# Side-chain replacements in a minibinder against a luciferase-like protein

The target is a luciferase-like domain-containing protein from Mycobacteriaceae, possibly a single domain of it.

Target sequence: MSPELLRLSEQHITGSGETVLGPFAPAGGGQSYIDVARDLGASYFDIGDAWNAATPTQQLAANQHVLDIAISNRDTIRLSVPYYEIRPDTFTGAELRYIQEHGYRRIDDTTFVPQN

The starting minibinder has 76 residues: QNEIDRSLEEVLNENSPQFQYTYASFKESKWYDSIKDDFSEEEILEIFKRLLRKYFLKTPFYDLDSFLEVVEEYKQ

Predicted structure:
Amino acid sequence: MSPELLRLSEQHITGSGETVLGPFAPAGGGQSYIDVARDLGASYFDIGDAWNAATPTQQLAANQHVLDIAISNRDTIRLSVPYYEIRPDTFTGAELRYIQEHGYRRIDDTTFVPQN
Amino acid sequence: QNEIDRSLEEVLNENSPQFQYTYASFKESKWYDSIKDDFSEEEILEIFKRLLRKYFLKTPFYDLDSFLEVVEEYKQ
């Protein structure tokens, strides 16, 4: 991953102990995951216009970098919508598979925590 | 626009950036590793599409057991 993508991926990491995932434009018309994260003072992934310039592989690498930091810090993962509103064919769906593969478990409709 | 408005045909479109992203993510996963020696790449792509189809309007899959259920259905 390029130094610029690395810098952009890290720009919204707050160190609060929480990271928010979710859709940018939820189907029900609620808040973006970005707005939820800002309200909580939580970390979130957003690389702005660089997203549209990136290939899917670059997008994935940048996104997983933020998830790896959250996992390493043992952040609580908050969802901006309930888990059952997140389809597996979406960017958020791929994130949920990834964190569960790295030891996270769901404790309620909007919350994942590290196992142990 | 949003994920609810996408048709099943659009969800399964291999050429879309979203499909390419999610399939790339899947191919880096332990789920892919668990079956990569048992199936051809063409079969694995079809298994992944069946997974997406099965959970298109249902509670999303987030565990290995749900994935392995789709693999067993594919073998039938």
């Amino acid at each position: 991953m390029s130094p610029e993508l690395l810098r952009l991926s890290e720009q919204h990491i707050t160190g609060s102990g929480e990271t928010v995932l979710g859709p940018f434009a939820p189907a029900g018309g609620g808040q973006s995951y970005i707005d939820v994260a800002r309200d909580l003072g939580a970390s979130y992934f957003d690389i702005g216009d660089a997203w549209n310039a990136a290939t899917p592989t670059q997008q994935l690498a940048a996104n997983q970098h933020v998830l790896d930091i959250a996992i390493s810090n043992r952040d609580t993962i908050r969802l901006s919508v309930p888990y059952y509103e997140i389809r597996p064919d979406t960017f958020t769906g791929a994130e949920l598979r990834y964190i569960q593969e790295h030891g996270y478990r769901r404790i309620d409709d909007t919350t994942f925590v590290p196992q142990n | 626009q949003n994920e609810i408005d996408r048709s099943l045909e659009e969800v399964l479109n291999e050429n879309s950036p979203q499909f390419q992203y999610t399939y790339a993510s899947f191919k880096e996963s332990k789920w892919y590793d668990s079956i990569k020696d048992d199936f051809s790449e063409e079969e694995i792509l079809e298994i992944f599409k069946r997974l997406l189809r099965k959970y298109f309007l249902k509670t999303p899959f987030y565990d290995l057991d749900s994935f392995l259920e789709v693999v067993e259905e594919y073998k039938q």

The target's site includes a loop from I86 to T90, the helix that follows it from F91 to E101, and nearby helical residues such as W51, L60 and N63.

Every structure and every effect on binding described here comes from computation, not experiment. Each step makes replacements in the working design, the best binder so far, and is compared with it.

## Step 1: E3N+Y21M

What happens to binding if E3N+Y21M is introduced?

Predicted binding decreases. E3 has a backbone hydrogen bond with target R87, while Y21 lies against target W51, Q59, L60 and F91 and hydrogen-bonds to N63. Methionine lacks that ring and hydroxyl, but the variant cannot be placed reliably, and neither replacement can be blamed separately.

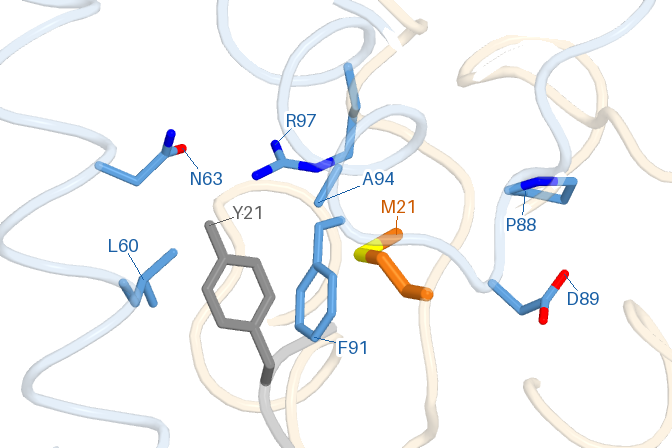
Y21M, overlaid on the earlier pose near target L60, N63 and F91, with the old side chain gray, the new one orange and target residues blue. Each close-up shows one of several predicted models, with close polar atoms joined by dashes; the discussion ignores those that don't recur across predictions.

## Step 2: V11A

Is V11A a gain, a loss or neutral for binding?

It is a predicted loss. V11, in the binder's first helix, touches target D89. The alanine variant has no dependable pose, so the contacts leave the cause open.

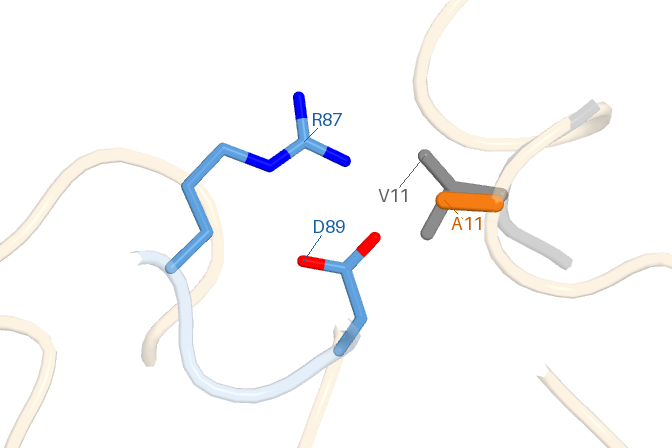
V11A beside target R87 and D89.

## Step 3: K30E

Is K30E affinity-enhancing, affinity-reducing or affinity-neutral?

It is modelled as affinity-reducing. K30, in the third helix, touches target E101 and hydrogen-bonds to it through the backbone. The variant's placement is uncertain, but two neighboring carboxylates would plausibly repel.

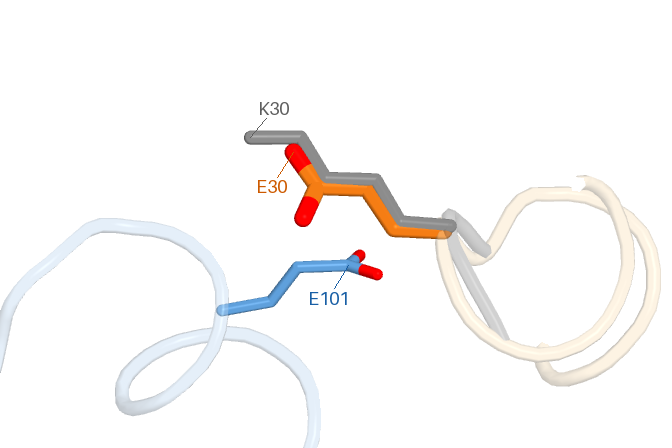
K30E, overlaid on the earlier pose beside target E101.

## Step 4: Y55T

How does Y55T change binding?

It is expected to erode binding. Y55, in the fourth helix, rests against target P88, and aromatic rings pair well with proline. Threonine probably cannot supply that surface, though no reliable pose confirms this.

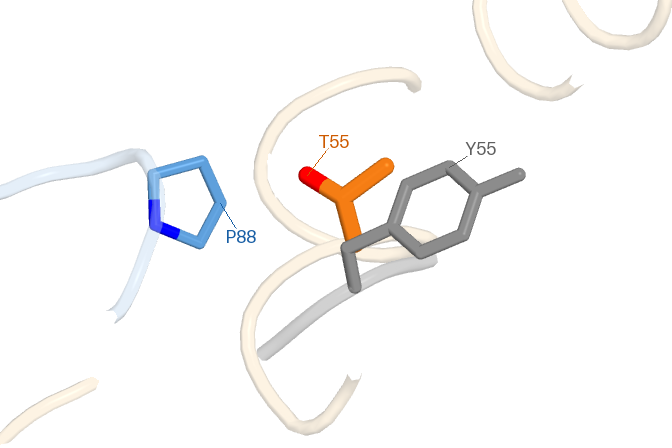
Y55T, overlaid on the earlier pose beside target P88.

## Step 5: E3R+F56M

Does E3R+F56M retain, exceed or fall short of the working design's binding?

It falls far short in the prediction, with no settled pose. E3 and F56, both in loops, contact target R87. Arginine could repel that residue and methionine removes a ring from beside it, but the two effects cannot be separated.

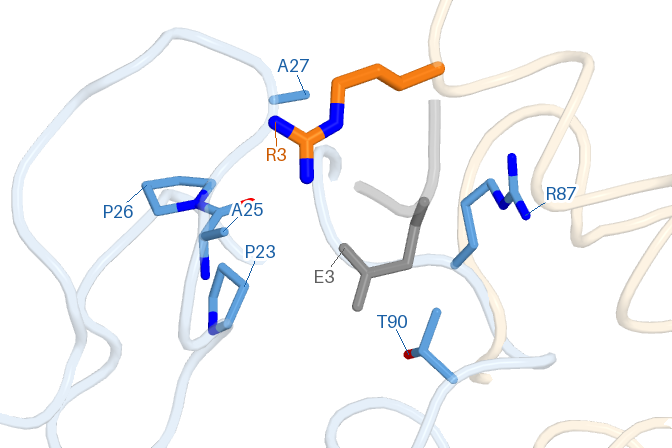
E3R, overlaid on the earlier pose near target P23, R87 and T90.

## Step 6: W31E

What happens to binding with W31E?

Computed binding decreases. W31, in the third helix, lies against target R97. Glutamate might pair with arginine, yet the variant finds no convincing pose, suggesting that the broad ring matters more than an opposite charge.

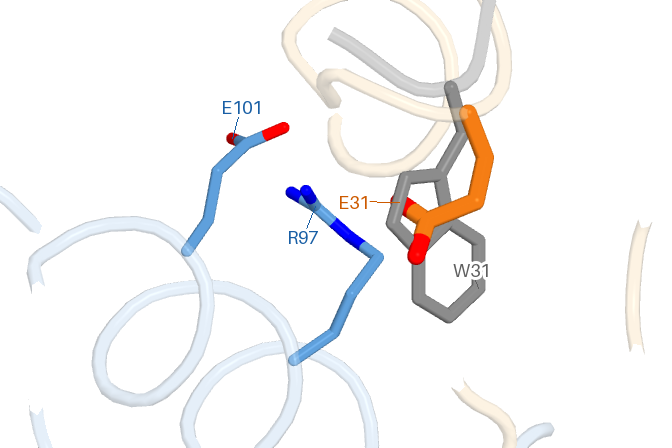
W31E, overlaid on the earlier pose near target R97 and E101.

## Step 7: R6L

Is R6L a gain, a loss or neutral?

It is a predicted gain, and joins the working design. Neither side chain at this loop position contacts the target consistently, so direct contacts do not explain it. Removing a positive charge near target R87 may help.

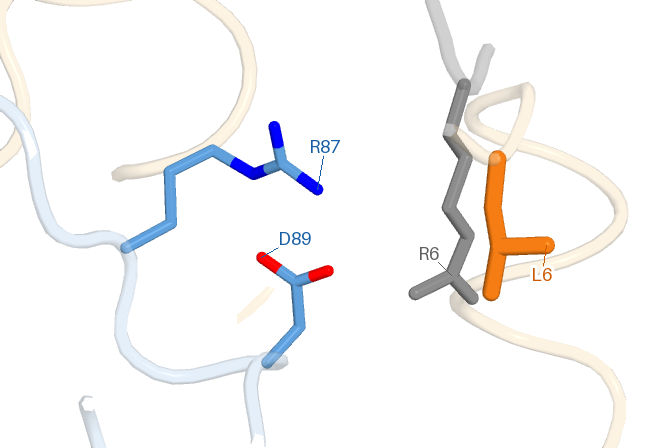
R6L near target R87 and D89.

## Step 8: S29R

Does S29R enhance affinity, reduce it or leave it alone?

It sharply reduces predicted affinity. S29 sits in a loop against target R97. The variant's pose is unreliable, but a bulky positive residue there could both crowd and repel that arginine.

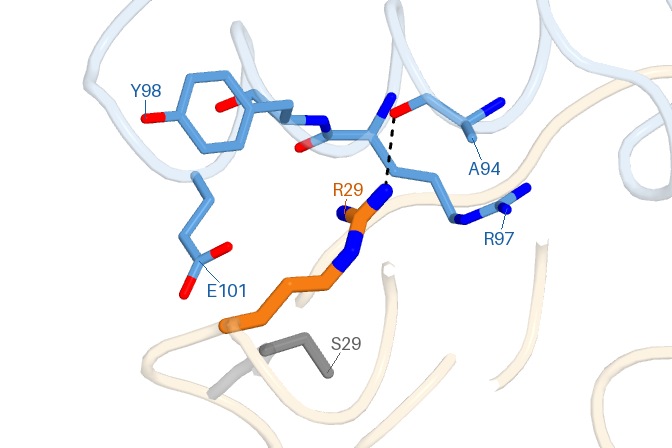
S29R among target A94, R97, Y98 and E101.

## Step 9: E3Y+E28P

What does E3Y+E28P do to binding?

It severely erodes modelled binding and leaves the pose unresolved. E3 now touches target T90 and hydrogen-bonds to T92, while E28 only grazes target L60, Q64 and E101. Tyrosine could disrupt those bonds, or proline could distort the binder's second helix; either may be responsible.

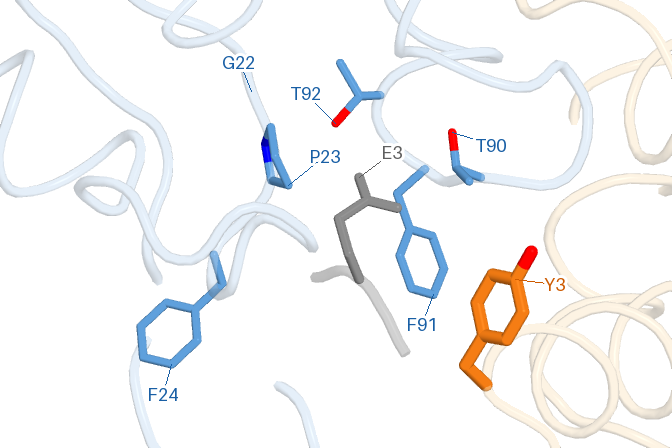
E3Y, overlaid on the earlier pose near target T90, F91 and T92.

## Step 10: Y21W

Does Y21W match, exceed or fall short of the working design?

Its expected binding falls far short, and no trustworthy pose emerges. Y21 projects from the second helix among target W51, Q59, L60 and F91. Tryptophan is probably too bulky for this pocket, and lacks the hydroxyl suited to bonding with target N63.

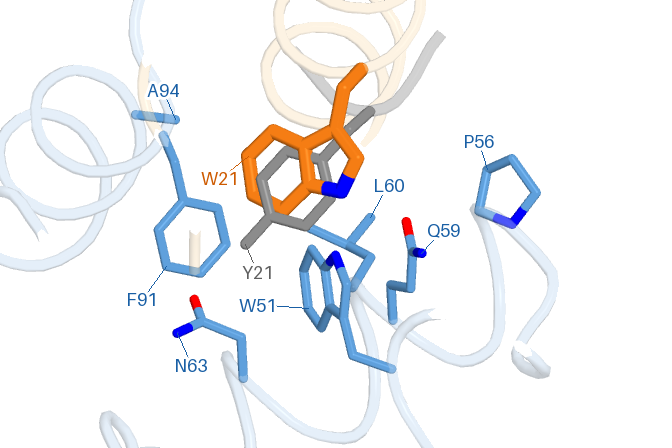
Y21W among target W51, Q59, L60, N63 and F91.

## Step 11: E3L

What happens to binding when E3L is introduced?

Predicted binding drops steeply, and the variant cannot be positioned with confidence. Leucine's side chain cannot reproduce the hydrogen bonds E3 makes with target T92 and its backbone, which suggests that this position needs an acceptor.

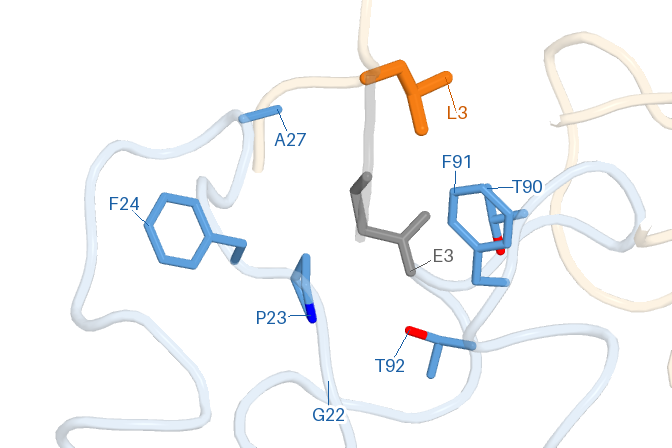
E3L, overlaid on the earlier pose near target T90, F91 and T92.

## Step 12: F26W

Is F26W a gain, a loss or neutral?

It is a computed loss. Both rings, on the second helix, merely brush target R97. Binder E28 gains a hydrogen bond to target Q64, but binder K30, W31 and L52 lose their packing against target E101, R97 and P88, respectively. The larger ring may nudge the neighboring helices out of place.

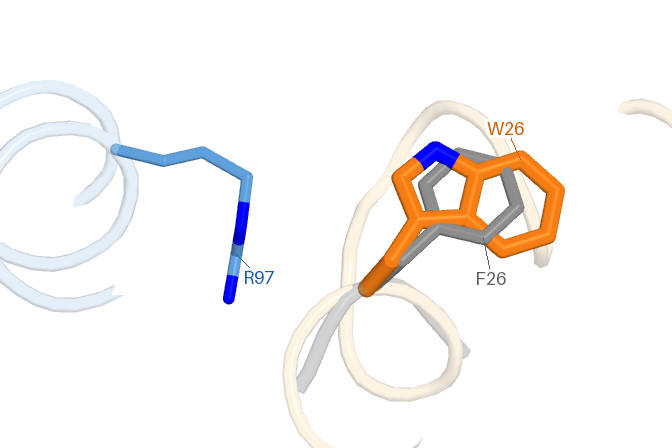
F26W beside target R97.

## Step 13: F56Y

Is F56Y affinity-enhancing, affinity-reducing or affinity-neutral?

It is predicted to enhance affinity, and is carried forward. Tyrosine touches target R87 more lightly than phenylalanine does. However, binder D5 gains a salt bridge with R87 and binder E3 settles against target T92, so the benefit may be indirect.

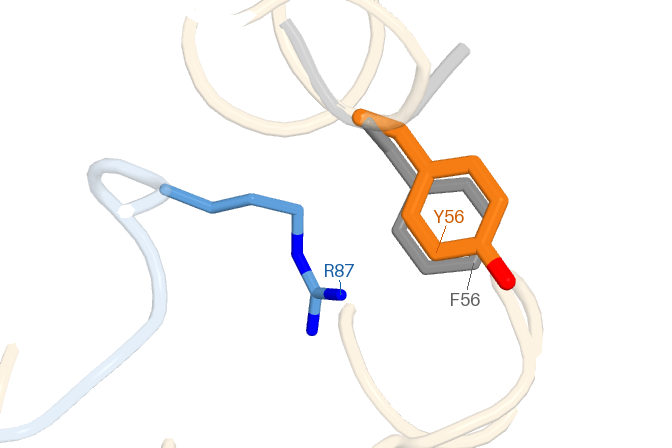
F56Y beside target R87.

## Step 14: E3D+V11A

How does E3D+V11A change binding?

It boosts modelled binding, and both replacements stay. D3 has fewer packing partners than E3, but keeps the hydrogen bonds to target T92 and the backbone of F91 and T92. A11 still touches target D89. Binder Q1 leaves target W51, meets F91, and hydrogen-bonds to E95 and the G22 backbone.

The shorter acid may let the N-terminus seat better. Still, V11A alone lowered predicted binding in an earlier background and E3D is never tried alone, so the credit belongs to the pair.

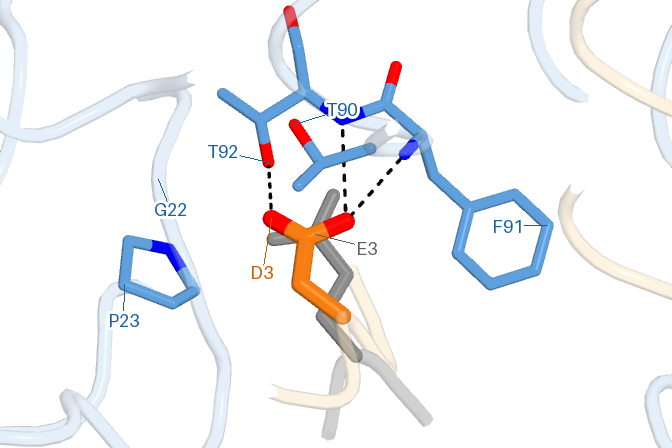
E3D near target G22, P23, T90, F91 and T92.

## Step 15: N2R

Does N2R retain, exceed or fall short of the working design's binding?

It is computed to exceed it, and is kept. N2, in the N-terminal loop, only skims target F24, W51 and F91. Arginine lies against F24 and forms a salt bridge with target D46, while binder Q1 adds contacts with target F45 and T92. Length and positive charge together probably anchor the terminus.

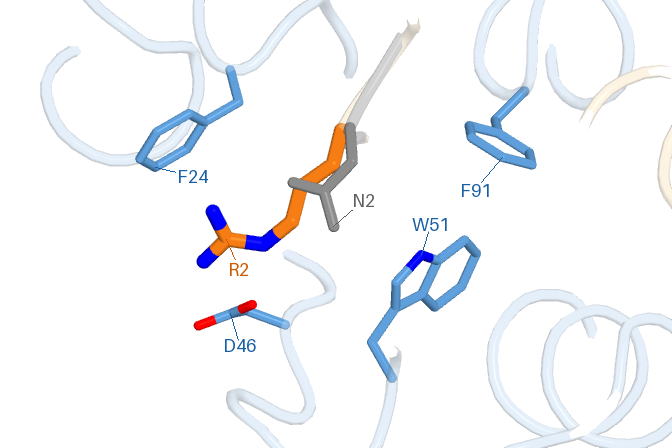
N2R among target F24, D46, W51 and F91.

## Step 16: P60H

What happens to binding with P60H?

Expected binding decreases. P60, in a binder loop, nestles against target Y84 and P88, whereas histidine holds no lasting contact. Proline's compact ring probably both fits this surface and steadies the loop.

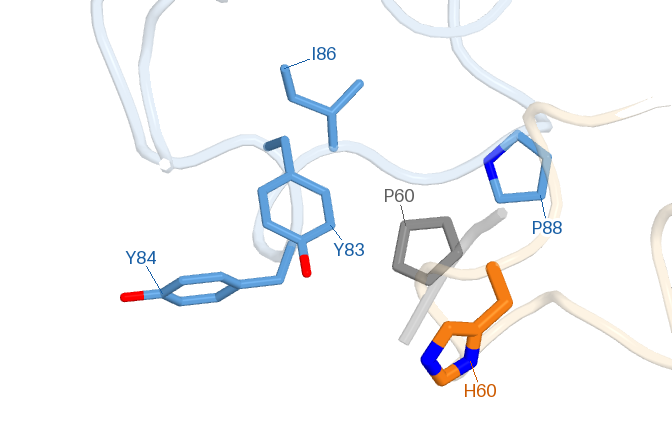
P60H near target Y83, Y84, I86 and P88.

## Step 17: Q1R

Is Q1R a gain, a loss or neutral?

It is a large predicted loss. Q1 forms backbone-to-backbone hydrogen bonds with target G22 and F24, touches F45, F91 and T92, and hydrogen-bonds to E95. Arginine gains a salt bridge with E95, a hydrogen bond to N63 and contact with W51, but both backbone bonds and the T92 contact disappear. The longer side chain seems to displace the terminus at a cost its new contacts cannot repay.

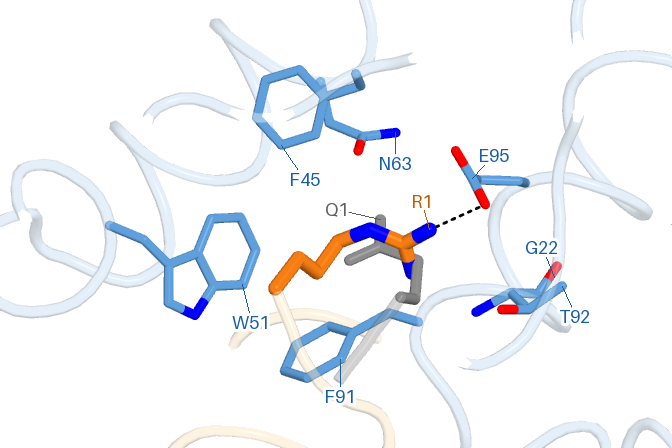
Q1R, with the old binder overlaid on the new pose, near target G22, N63, F91 and E95.

## The resulting design

The best design carries N2R+E3D+R6L+V11A+F56Y. Its interface is modelled with confidence, and its predicted binding is far better than the starting design's.

Final sequence: QRDIDLSLEEALNENSPQFQYTYASFKESKWYDSIKDDFSEEEILEIFKRLLRKYYLKTPFYDLDSFLEVVEEYKQ

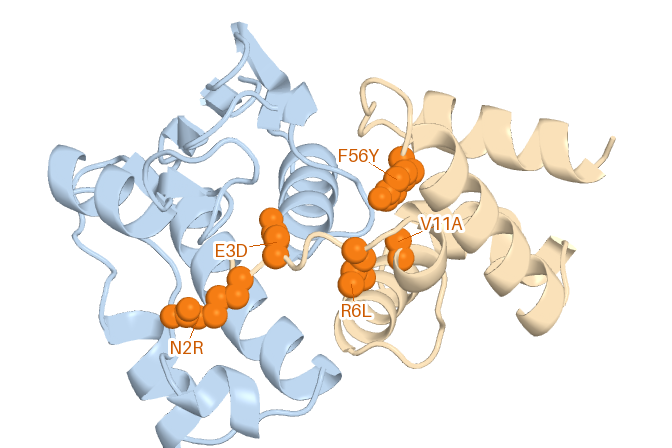
The whole final complex, with the target pale blue, the binder pale orange and side chains that differ from the start as orange spheres.

## What this target wants from a binder

The predictions favor a closely fitted, polar N-terminus. Glutamine at binder position 1 accompanies backbone pairing with target G22 and F24, arginine at 2 reaches target D46, and a carboxylate at 3 accepts hydrogen bonds around target T92. Binder D5 pairs with target R87, and leucine is preferred to arginine at binder position 6.

Elsewhere, they favor rings of the appropriate size: binder Y21 in the pocket by target N63, W31 against target R97, Y55 against target P88, Y56 beside target R87, and P60 against target Y84 and P88. Binder Q18, S25 and Y62 add hydrogen bonds to target D89, R97 and I86, respectively, though no replacement tests them.

The predictions disfavor like charges facing each other, as with arginine at binder position 29 or glutamate at 30. They also disfavor tryptophan at 21 or 26, leucine at 3, the loss of a ring at 31 or 55, histidine at 60, and a new salt bridge at 1 that comes at the expense of backbone hydrogen bonds.